# Shaping a minibinder against a DUF664 protein

Consider a tryptophan sitting in a proline-rich loop, its broad ring available to any partner that can lie against it. That was the landmark of our site on the target, a DUF664 domain-containing protein from Corynebacterium hindlerae. Every structure and outcome here was computed, and none was measured.

Target sequence: MPFLTPQANGELNVLKTYILQQLAQIRSTAHGLTNDQAHSTPTPSSLNISGLLLHTAQVGLFWTSAVLAAPNRLPLDSIADEDRSTETLSADGRLLPEILKYFDQAVQEIKHNLESIADLNVLVPTPDSPWIPANITHWEGRWCLQHVIAEIARHAGHADIIRETIDGKGSYELNALADSAG

Starting binder, 64 residues: MTRRERIIESFKDFLETYKGSTDTPEGRAAYDSHLEALRAVLENDDEETLKRGEDLLFYFQVFT

Computed backbone of the complex, before any changes:
Amino acid sequence: MPFLTPQANGELNVLKTYILQQLAQIRSTAHGLTNDQAHSTPTPSSLNISGLLLHTAQVGLFWTSAVLAAPNRLPLDSIADEDRSTETLSADGRLLPEILKYFDQAVQEIKHNLESIADLNVLVPTPDSPWIPANITHWEGRWCLQHVIAEIARHAGHADIIRETIDGKGSYELNALADSAG
Amino acid sequence: MTRRERIIESFKDFLETYKGSTDTPEGRAAYDSHLEALRAVLENDDEETLKRGEDLLFYFQVFT
Repeated sequence: MPFLTPQANGELNVLKTYILQQLAQIRSTAHGLTNDQAHSTPTPSSLNISGLLLHTAQVGLFWTSAVLAAPNRLPLDSIADEDRSTETLSADGRLLPEILKYFDQAVQEIKHNLESIADLNVLVPTPDSPWIPANITHWEGRWCLQHVIAEIARHAGHADIIRETIDGKGSYELNALADSAG
Repeated sequence: MTRRERIIESFKDFLETYKGSTDTPEGRAAYDSHLEALRAVLENDDEETLKRGEDLLFYFQVFT
């Protein structure tokens, strides 16, 4: 996976390439880890590589699906249970190979959703959540995709530090290892 | 662990993590709404109450 995103022209293509690249960055941080390493919490926080994989997959799936559902609110009951679990950042008992299989399948669905988005001006309804200011009723599709980029990039940074703490490997080395398939 | 027990644990984890994040209106609203939802799940175990709790947790989760 290249350090820089591929050359992309146009707003949608730029947003797509950043989302997919940041998901790939998180994926690379798991390369060669044991289950114990992937589940470990080597910093003061409870974040671990396994949880970040599950979480960022869910984030990408939710927001890209929400953009496609606009102007209707995405019904949460339409989302498979494993894609909306509230335990992804703590522990869910799966081993790393199963988590990676789930993550890779989620990335393909995210990619498919992104290919189906045509209009970034679409208005995505805000969730019916009490913590959202009442005067914010919608976000544009571009806002939603930009939010995904920002959130996943932050978590990629978390994953990089966690991986470095486990065995000292940095993102340049991990990207090269992931490209060689092992 | 049952579904209800997992929901309760998720709310407790949220409230512990965000107990110091009430200096803004948004942070206070997030904390208070999750506390209210925890109280509802502790008092009731019907499907609507559990689902409402899960939805609240999930919606916050996809922003952070």

The tryptophan was the target's Trp131, met by the binder's helices 2 and 3. Helix 3 also lay against the target's Phe62, Trp63 and Leu76, and reached a polar loop around its Thr86. A script chose the mutations, all in the binder, and each trial was built on and compared with the running best.

## Trial 1

Together, p.Ala30Lys, p.Tyr59Phe, p.Gln61Ser and p.Thr64Arg were predicted to be very harmful. No reliable pose emerged. Binder Ala30 had touched the target's Trp131, and binder Gln61 had hydrogen-bonded to its Gln58, Ser85 and Thr88. Serine may have been too short for that job, though any of the four could be responsible.

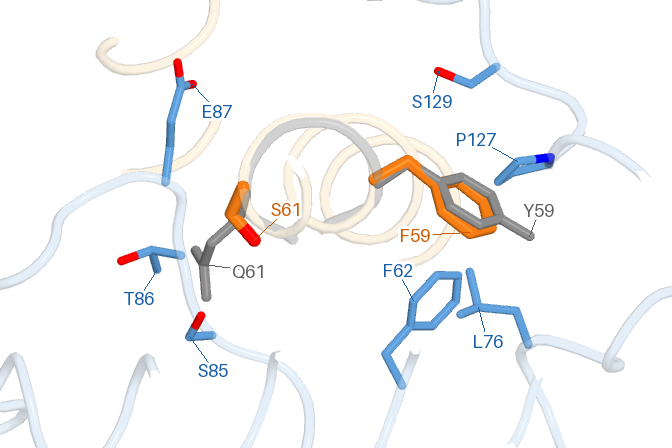
Mutations p.Tyr59Phe and p.Gln61Ser near target Phe62, Leu76 and Thr86, with old side chains gray, new ones orange and target residues blue. Here and below, any dashes link polar atoms that lie close in one sampled model; the discussion ignores those that don't recur across predictions.

## Trial 2

Next came p.Glu26Arg, p.Asp55Asn, p.Leu57Asp and p.Tyr59Phe, predicted to be severely harmful. The binder could not be placed with confidence. Its Leu57 had rested on target Thr86, close in sequence to the acidic Glu87, so an aspartate there was one plausible culprit.

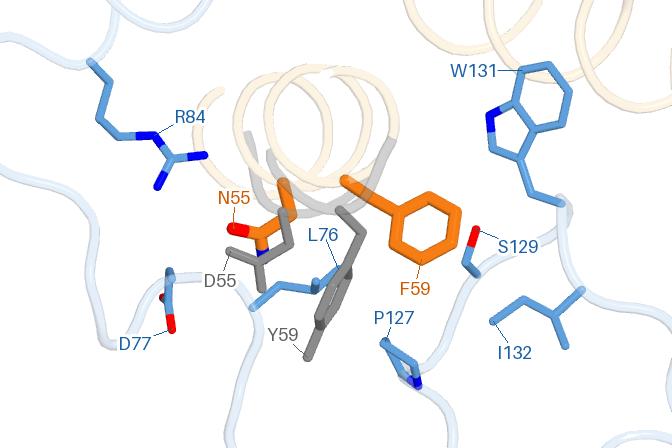
Mutations p.Tyr59Phe and p.Asp55Asn near target Leu76, Arg84 and Pro127.

## Trial 3

The set p.Glu54Thr, p.Tyr59Ile, p.Phe60Trp and p.Phe63Asn was predicted to be highly harmful, leaving the pose uncertain. Binder Phe63 had nestled among the target's Trp63, Pro127, Trp131 and Trp139. A small polar asparagine would probably fill that aromatic cluster poorly, but it was not tested alone.

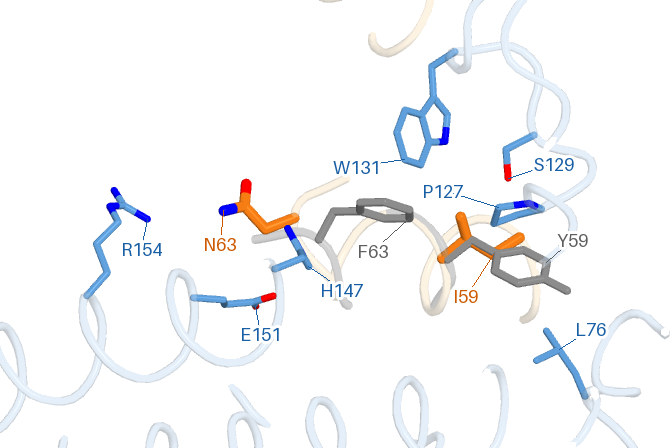
Mutations p.Phe63Asn and p.Tyr59Ile, laid onto the earlier design's pose, near target Leu76, Pro127 and Trp131.

## Trial 4

On its own, p.Tyr59Ile was predicted to be harmless, with no real gain. In helix 3, isoleucine kept the tyrosine's contacts with target Leu76 and Pro127 and exchanged Phe62 for Ser129. Binder Arg52 gained a salt bridge to target Asp128. A ring seemed dispensable here, but the starting design remained the running best.

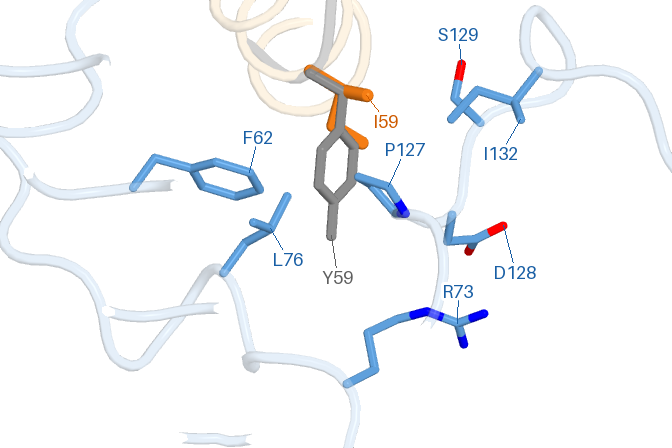
Mutation p.Tyr59Ile near target Phe62, Leu76, Pro127 and Ser129.

## Trial 5

The single mutation p.Leu56Arg was predicted to be very harmful. In helix 3, leucine had only grazed the target's Ser129, Pro130 and Trp131. Arginine settled against Pro130, but binder Ala29 and Phe63 both lost Trp131, while binder His34 gained it. The long, charged side chain may have disturbed the fit around this largely nonpolar loop.

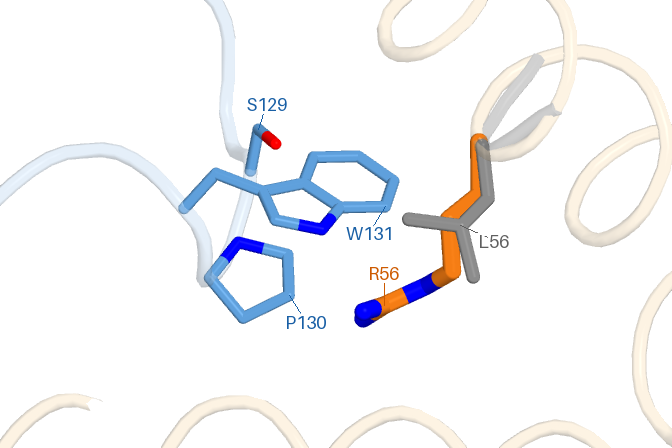
Mutation p.Leu56Arg beside target Ser129, Pro130 and Trp131.

## Trial 6

Combining p.Lys51Asn, p.Tyr59Asp, p.Gln61Thr and p.Val62Trp was predicted to be severely harmful. Without a trustworthy pose, we can only infer why. Binder Lys51 had paired with target Asp77, which asparagine could not do by charge. Aspartate at binder position 59 would face hydrophobic partners, and tryptophan might crowd the space where binder Val62 had met target Phe62 and Trp63.

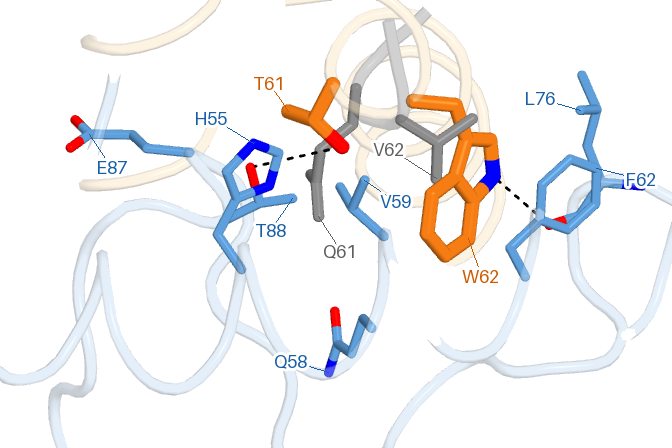
Mutations p.Val62Trp and p.Gln61Thr near target Gln58, Phe62 and Thr88.

## Trial 7

For p.Ala29Gly, p.Lys51Phe, p.Leu56Asp and p.Tyr59Thr, the predicted effect was strongly harmful. No dependable pose was found. Glycine removed the methyl group that had touched target Trp131, and phenylalanine removed the charge that had paired with target Asp77. Binder position 56 again carried a charge, another possible contributor.

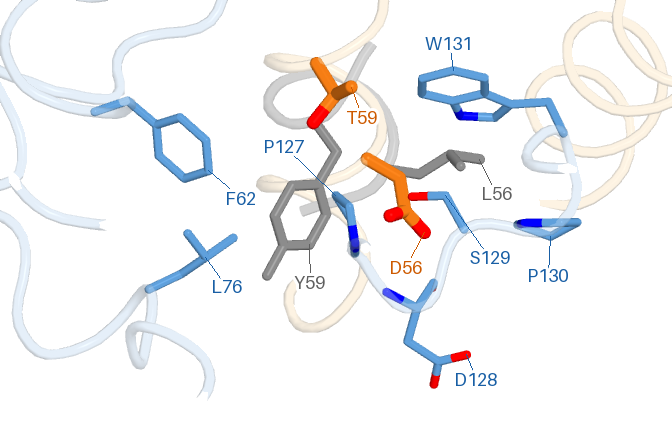
Mutations p.Tyr59Thr and p.Leu56Asp, laid onto the earlier design's pose, near target Leu76, Pro127 and Pro130.

## Trial 8

Taken together, p.His34Ser, p.Lys51Arg, p.Phe58Arg and p.Gln61Phe were predicted to be very harmful. The binder's placement was unresolved. Its Phe58 had lain against target Phe62, Leu76 and Arg84, where arginine would bring like charges together. Phenylalanine at binder position 61 could make none of the glutamine's side-chain hydrogen bonds.

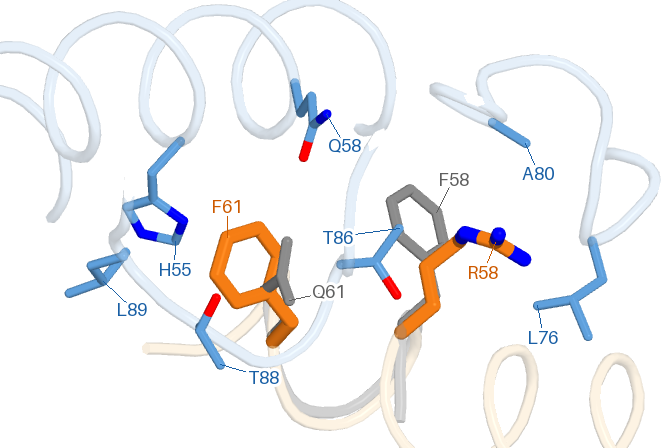
Mutations p.Gln61Phe and p.Phe58Arg near target His55, Gln58, Leu76 and Thr86.

## Trial 9

The combination p.Ala30Ile, p.Tyr59Ile, p.Gln61Arg and p.Thr64Val was predicted to be helpful and became the running best. Binder Ile30 offered a larger nonpolar surface to target Trp131. Binder Arg61 gave up the glutamine's hydrogen bonds, instead lying against target His55 and Thr86 and bonding to the Thr86 backbone.

The binder's terminal Val64 kept its backbone hydrogen bonds to target Glu151 and His155, and its Leu56 now rested on target Pro130. Since p.Tyr59Ile alone had changed little, the gain probably involved the other mutations, but none could be credited individually.

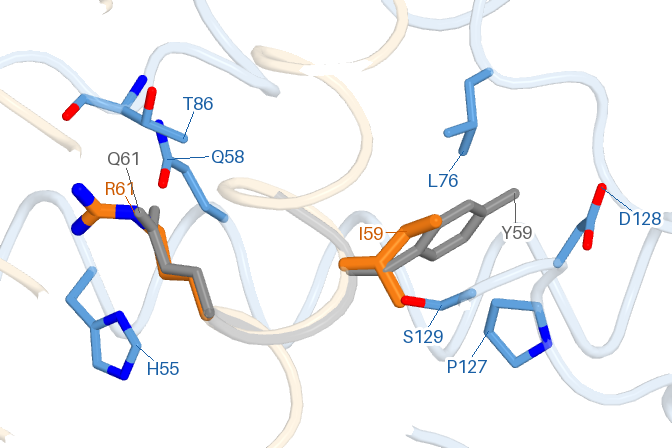
Mutations p.Gln61Arg and p.Tyr59Ile near target His55, Leu76, Thr86 and Pro127.

## Trial 10

The mutation p.Asn44Asp was predicted to be harmless, an even exchange that was not kept. This binder loop position made no lasting target contact before or after. A salt bridge appeared between binder Asp55 and target Arg84 without evident benefit.

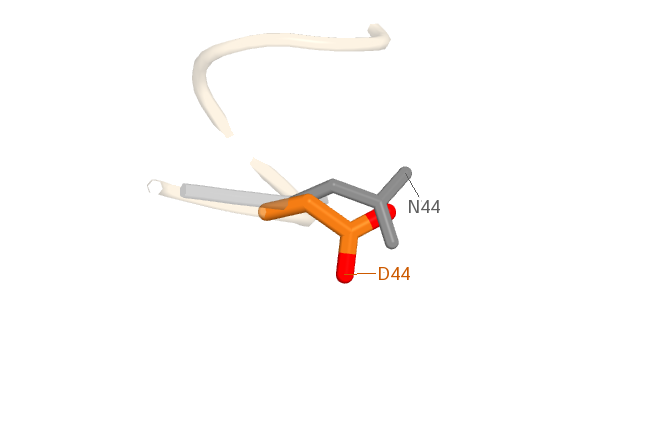
Mutation p.Asn44Asp, with no target residue close enough to be drawn.

## Trial 11

As a group, p.Ala40Glu, p.Leu56Ile, p.Phe58Tyr and p.Val64Thr were predicted to be harmful. Binder Phe58 had been touching target Phe62, Leu76, Ile79 and Arg84, and tyrosine lost Leu76, perhaps because its hydroxyl shifted the ring. Binder Ile56 and Thr64 kept their predecessors' contacts, and Glu40 stayed clear of the target. Elsewhere, binder Ala29 lost target Trp131.

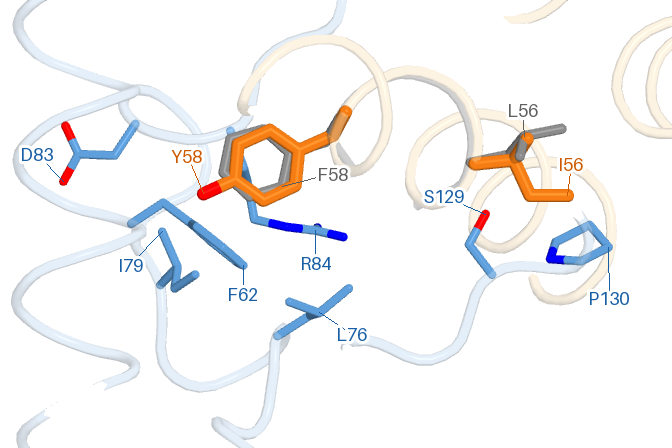
Mutations p.Phe58Tyr and p.Leu56Ile near target Phe62, Leu76, Arg84 and Pro130.

## Trial 12

With p.Ser10Asn, p.Phe58Met, p.Phe63Met and p.Val64Leu, the change was predicted to be very harmful. Binder Met58 touched only target Gln58 and Ile79, abandoning most of the ring's partners, whereas binder Met63 retained those of its phenylalanine. In helix 1, Asn10 lost the serine's hydrogen bond to the target's Thr86 backbone, and Arg6 lost its salt bridge to target Glu87. These losses may have acted together.

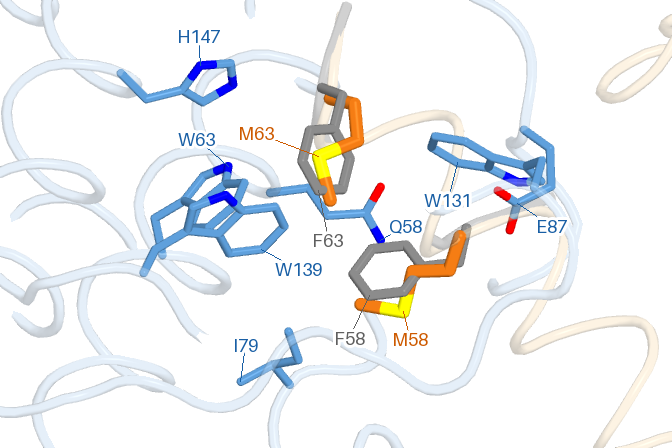
Mutations p.Phe63Met and p.Phe58Met near target Trp63, Ile79, Trp131 and Trp139.

## Trial 13

The mutations p.Arg6Met, p.Leu56Ile, p.Phe58Tyr and p.Arg61Lys were jointly predicted to be harmful. Binder Met6 no longer held target Glu87. Binder Lys61 merely brushed target His55 and Thr86, losing arginine's hydrogen bond. As in trial 11, which shared two of these mutations, binder Tyr58 lost target Leu76 and binder Ala29 lost target Trp131.

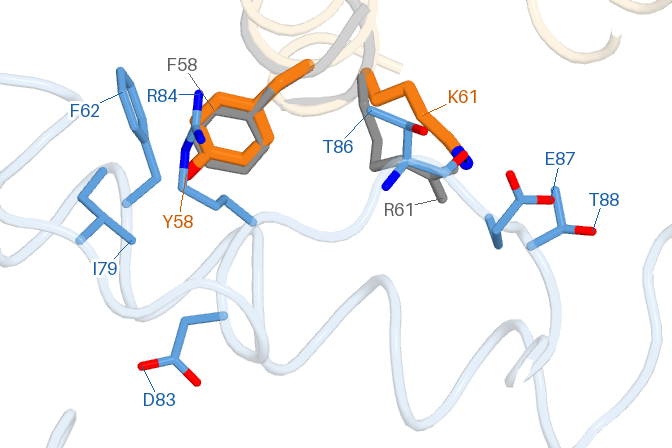
Mutations p.Phe58Tyr and p.Arg61Lys near target Phe62, Arg84, Thr86 and Glu87.

## Trial 14

Alone, p.Glu9Leu was predicted to be harmless but no improvement, and was not kept. This helix 1 glutamate had only skimmed target Thr88, and leucine made no stable contact, so there seemed little to lose.

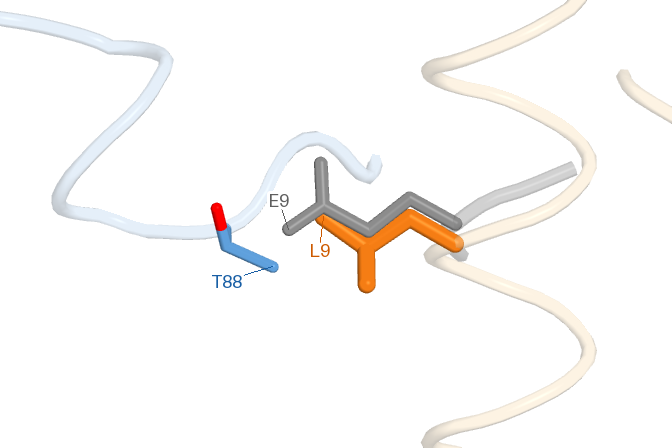
Mutation p.Glu9Leu near target Thr88.

## Trial 15

At the same position, p.Glu9Asp was predicted to be harmless, leaving the running best in place. The shorter acid found no steady partner. Binder Val62 gained a backbone hydrogen bond to target His147, to no apparent advantage.

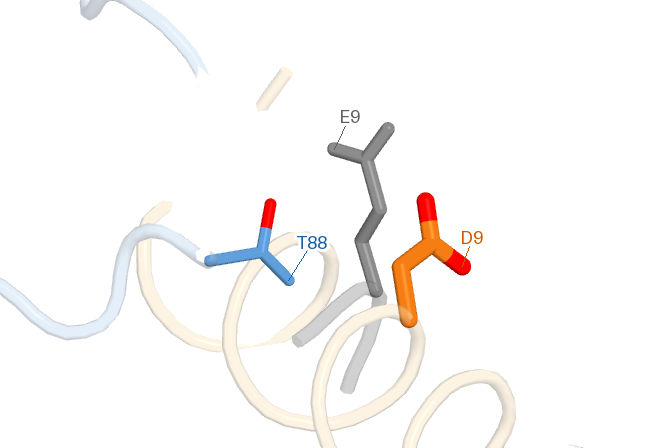
Mutation p.Glu9Asp near target Thr88.

## Trial 16

The mutation p.Leu15Phe was predicted to be helpful and was carried forward. Neither side chain at this helix 1 position made lasting contact with the target. Yet binder Glu9 gained hydrogen bonds to target Thr88 and Ser90, and binder Asp13 came to rest on Thr88. The larger ring may have repositioned the helix, though the contacts do not show how.

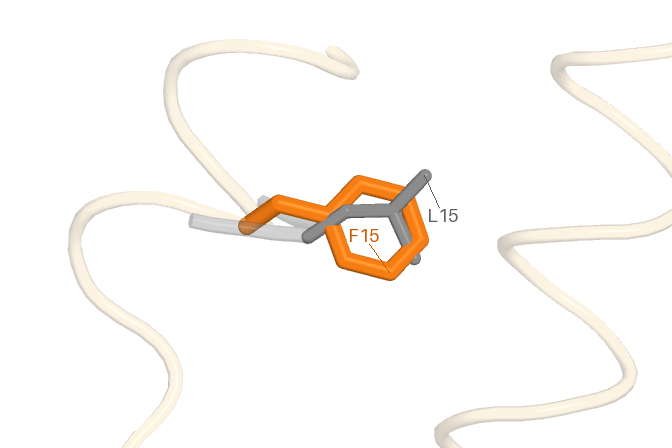
Mutation p.Leu15Phe, with no target residue close enough to be drawn.

## The resulting design

Trial 16 gave the overall best, predicted to be far better than the start, with a confidently modelled interface. It carried p.Leu15Phe, p.Ala30Ile, p.Tyr59Ile, p.Gln61Arg and p.Thr64Val.

Final sequence: MTRRERIIESFKDFFETYKGSTDTPEGRAIYDSHLEALRAVLENDDEETLKRGEDLLFIFRVFV

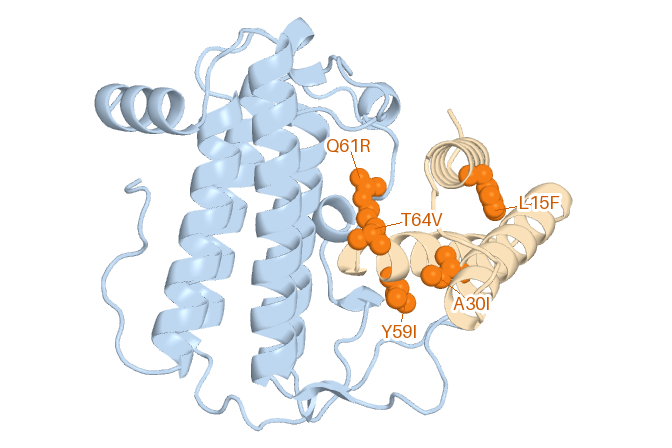
The final complex, with the target pale blue, the binder pale orange and side chains that differ from the start as orange spheres.

## What this target wants

The predictions favor a largely hydrophobic helix 3. Binder Phe58 meets target Phe62, Leu76, Ile79 and Arg84, while binder Val62 and Phe63 engage the aromatic cluster around target Trp63. Position 59 accepts isoleucine or tyrosine. Nonpolar binder residues at 29, 30, 56 and 60 cover target Pro130 and Trp131.

Around that core, they favor polar partners: binder Arg61 and Ser10 for the target's Thr86 backbone, Arg6 for its Glu87, Lys51 for its Asp77, and Glu9 for its Thr88 and Ser90. Binder position 64 bonds through its backbone, and phenylalanine at 15 appears to help indirectly.

The clearest thing to avoid is arginine at binder position 56. Replacing Phe58, putting charge on the hydrophobic face or shortening residue 61 also looks unfavorable, though that evidence comes mostly from combined mutations.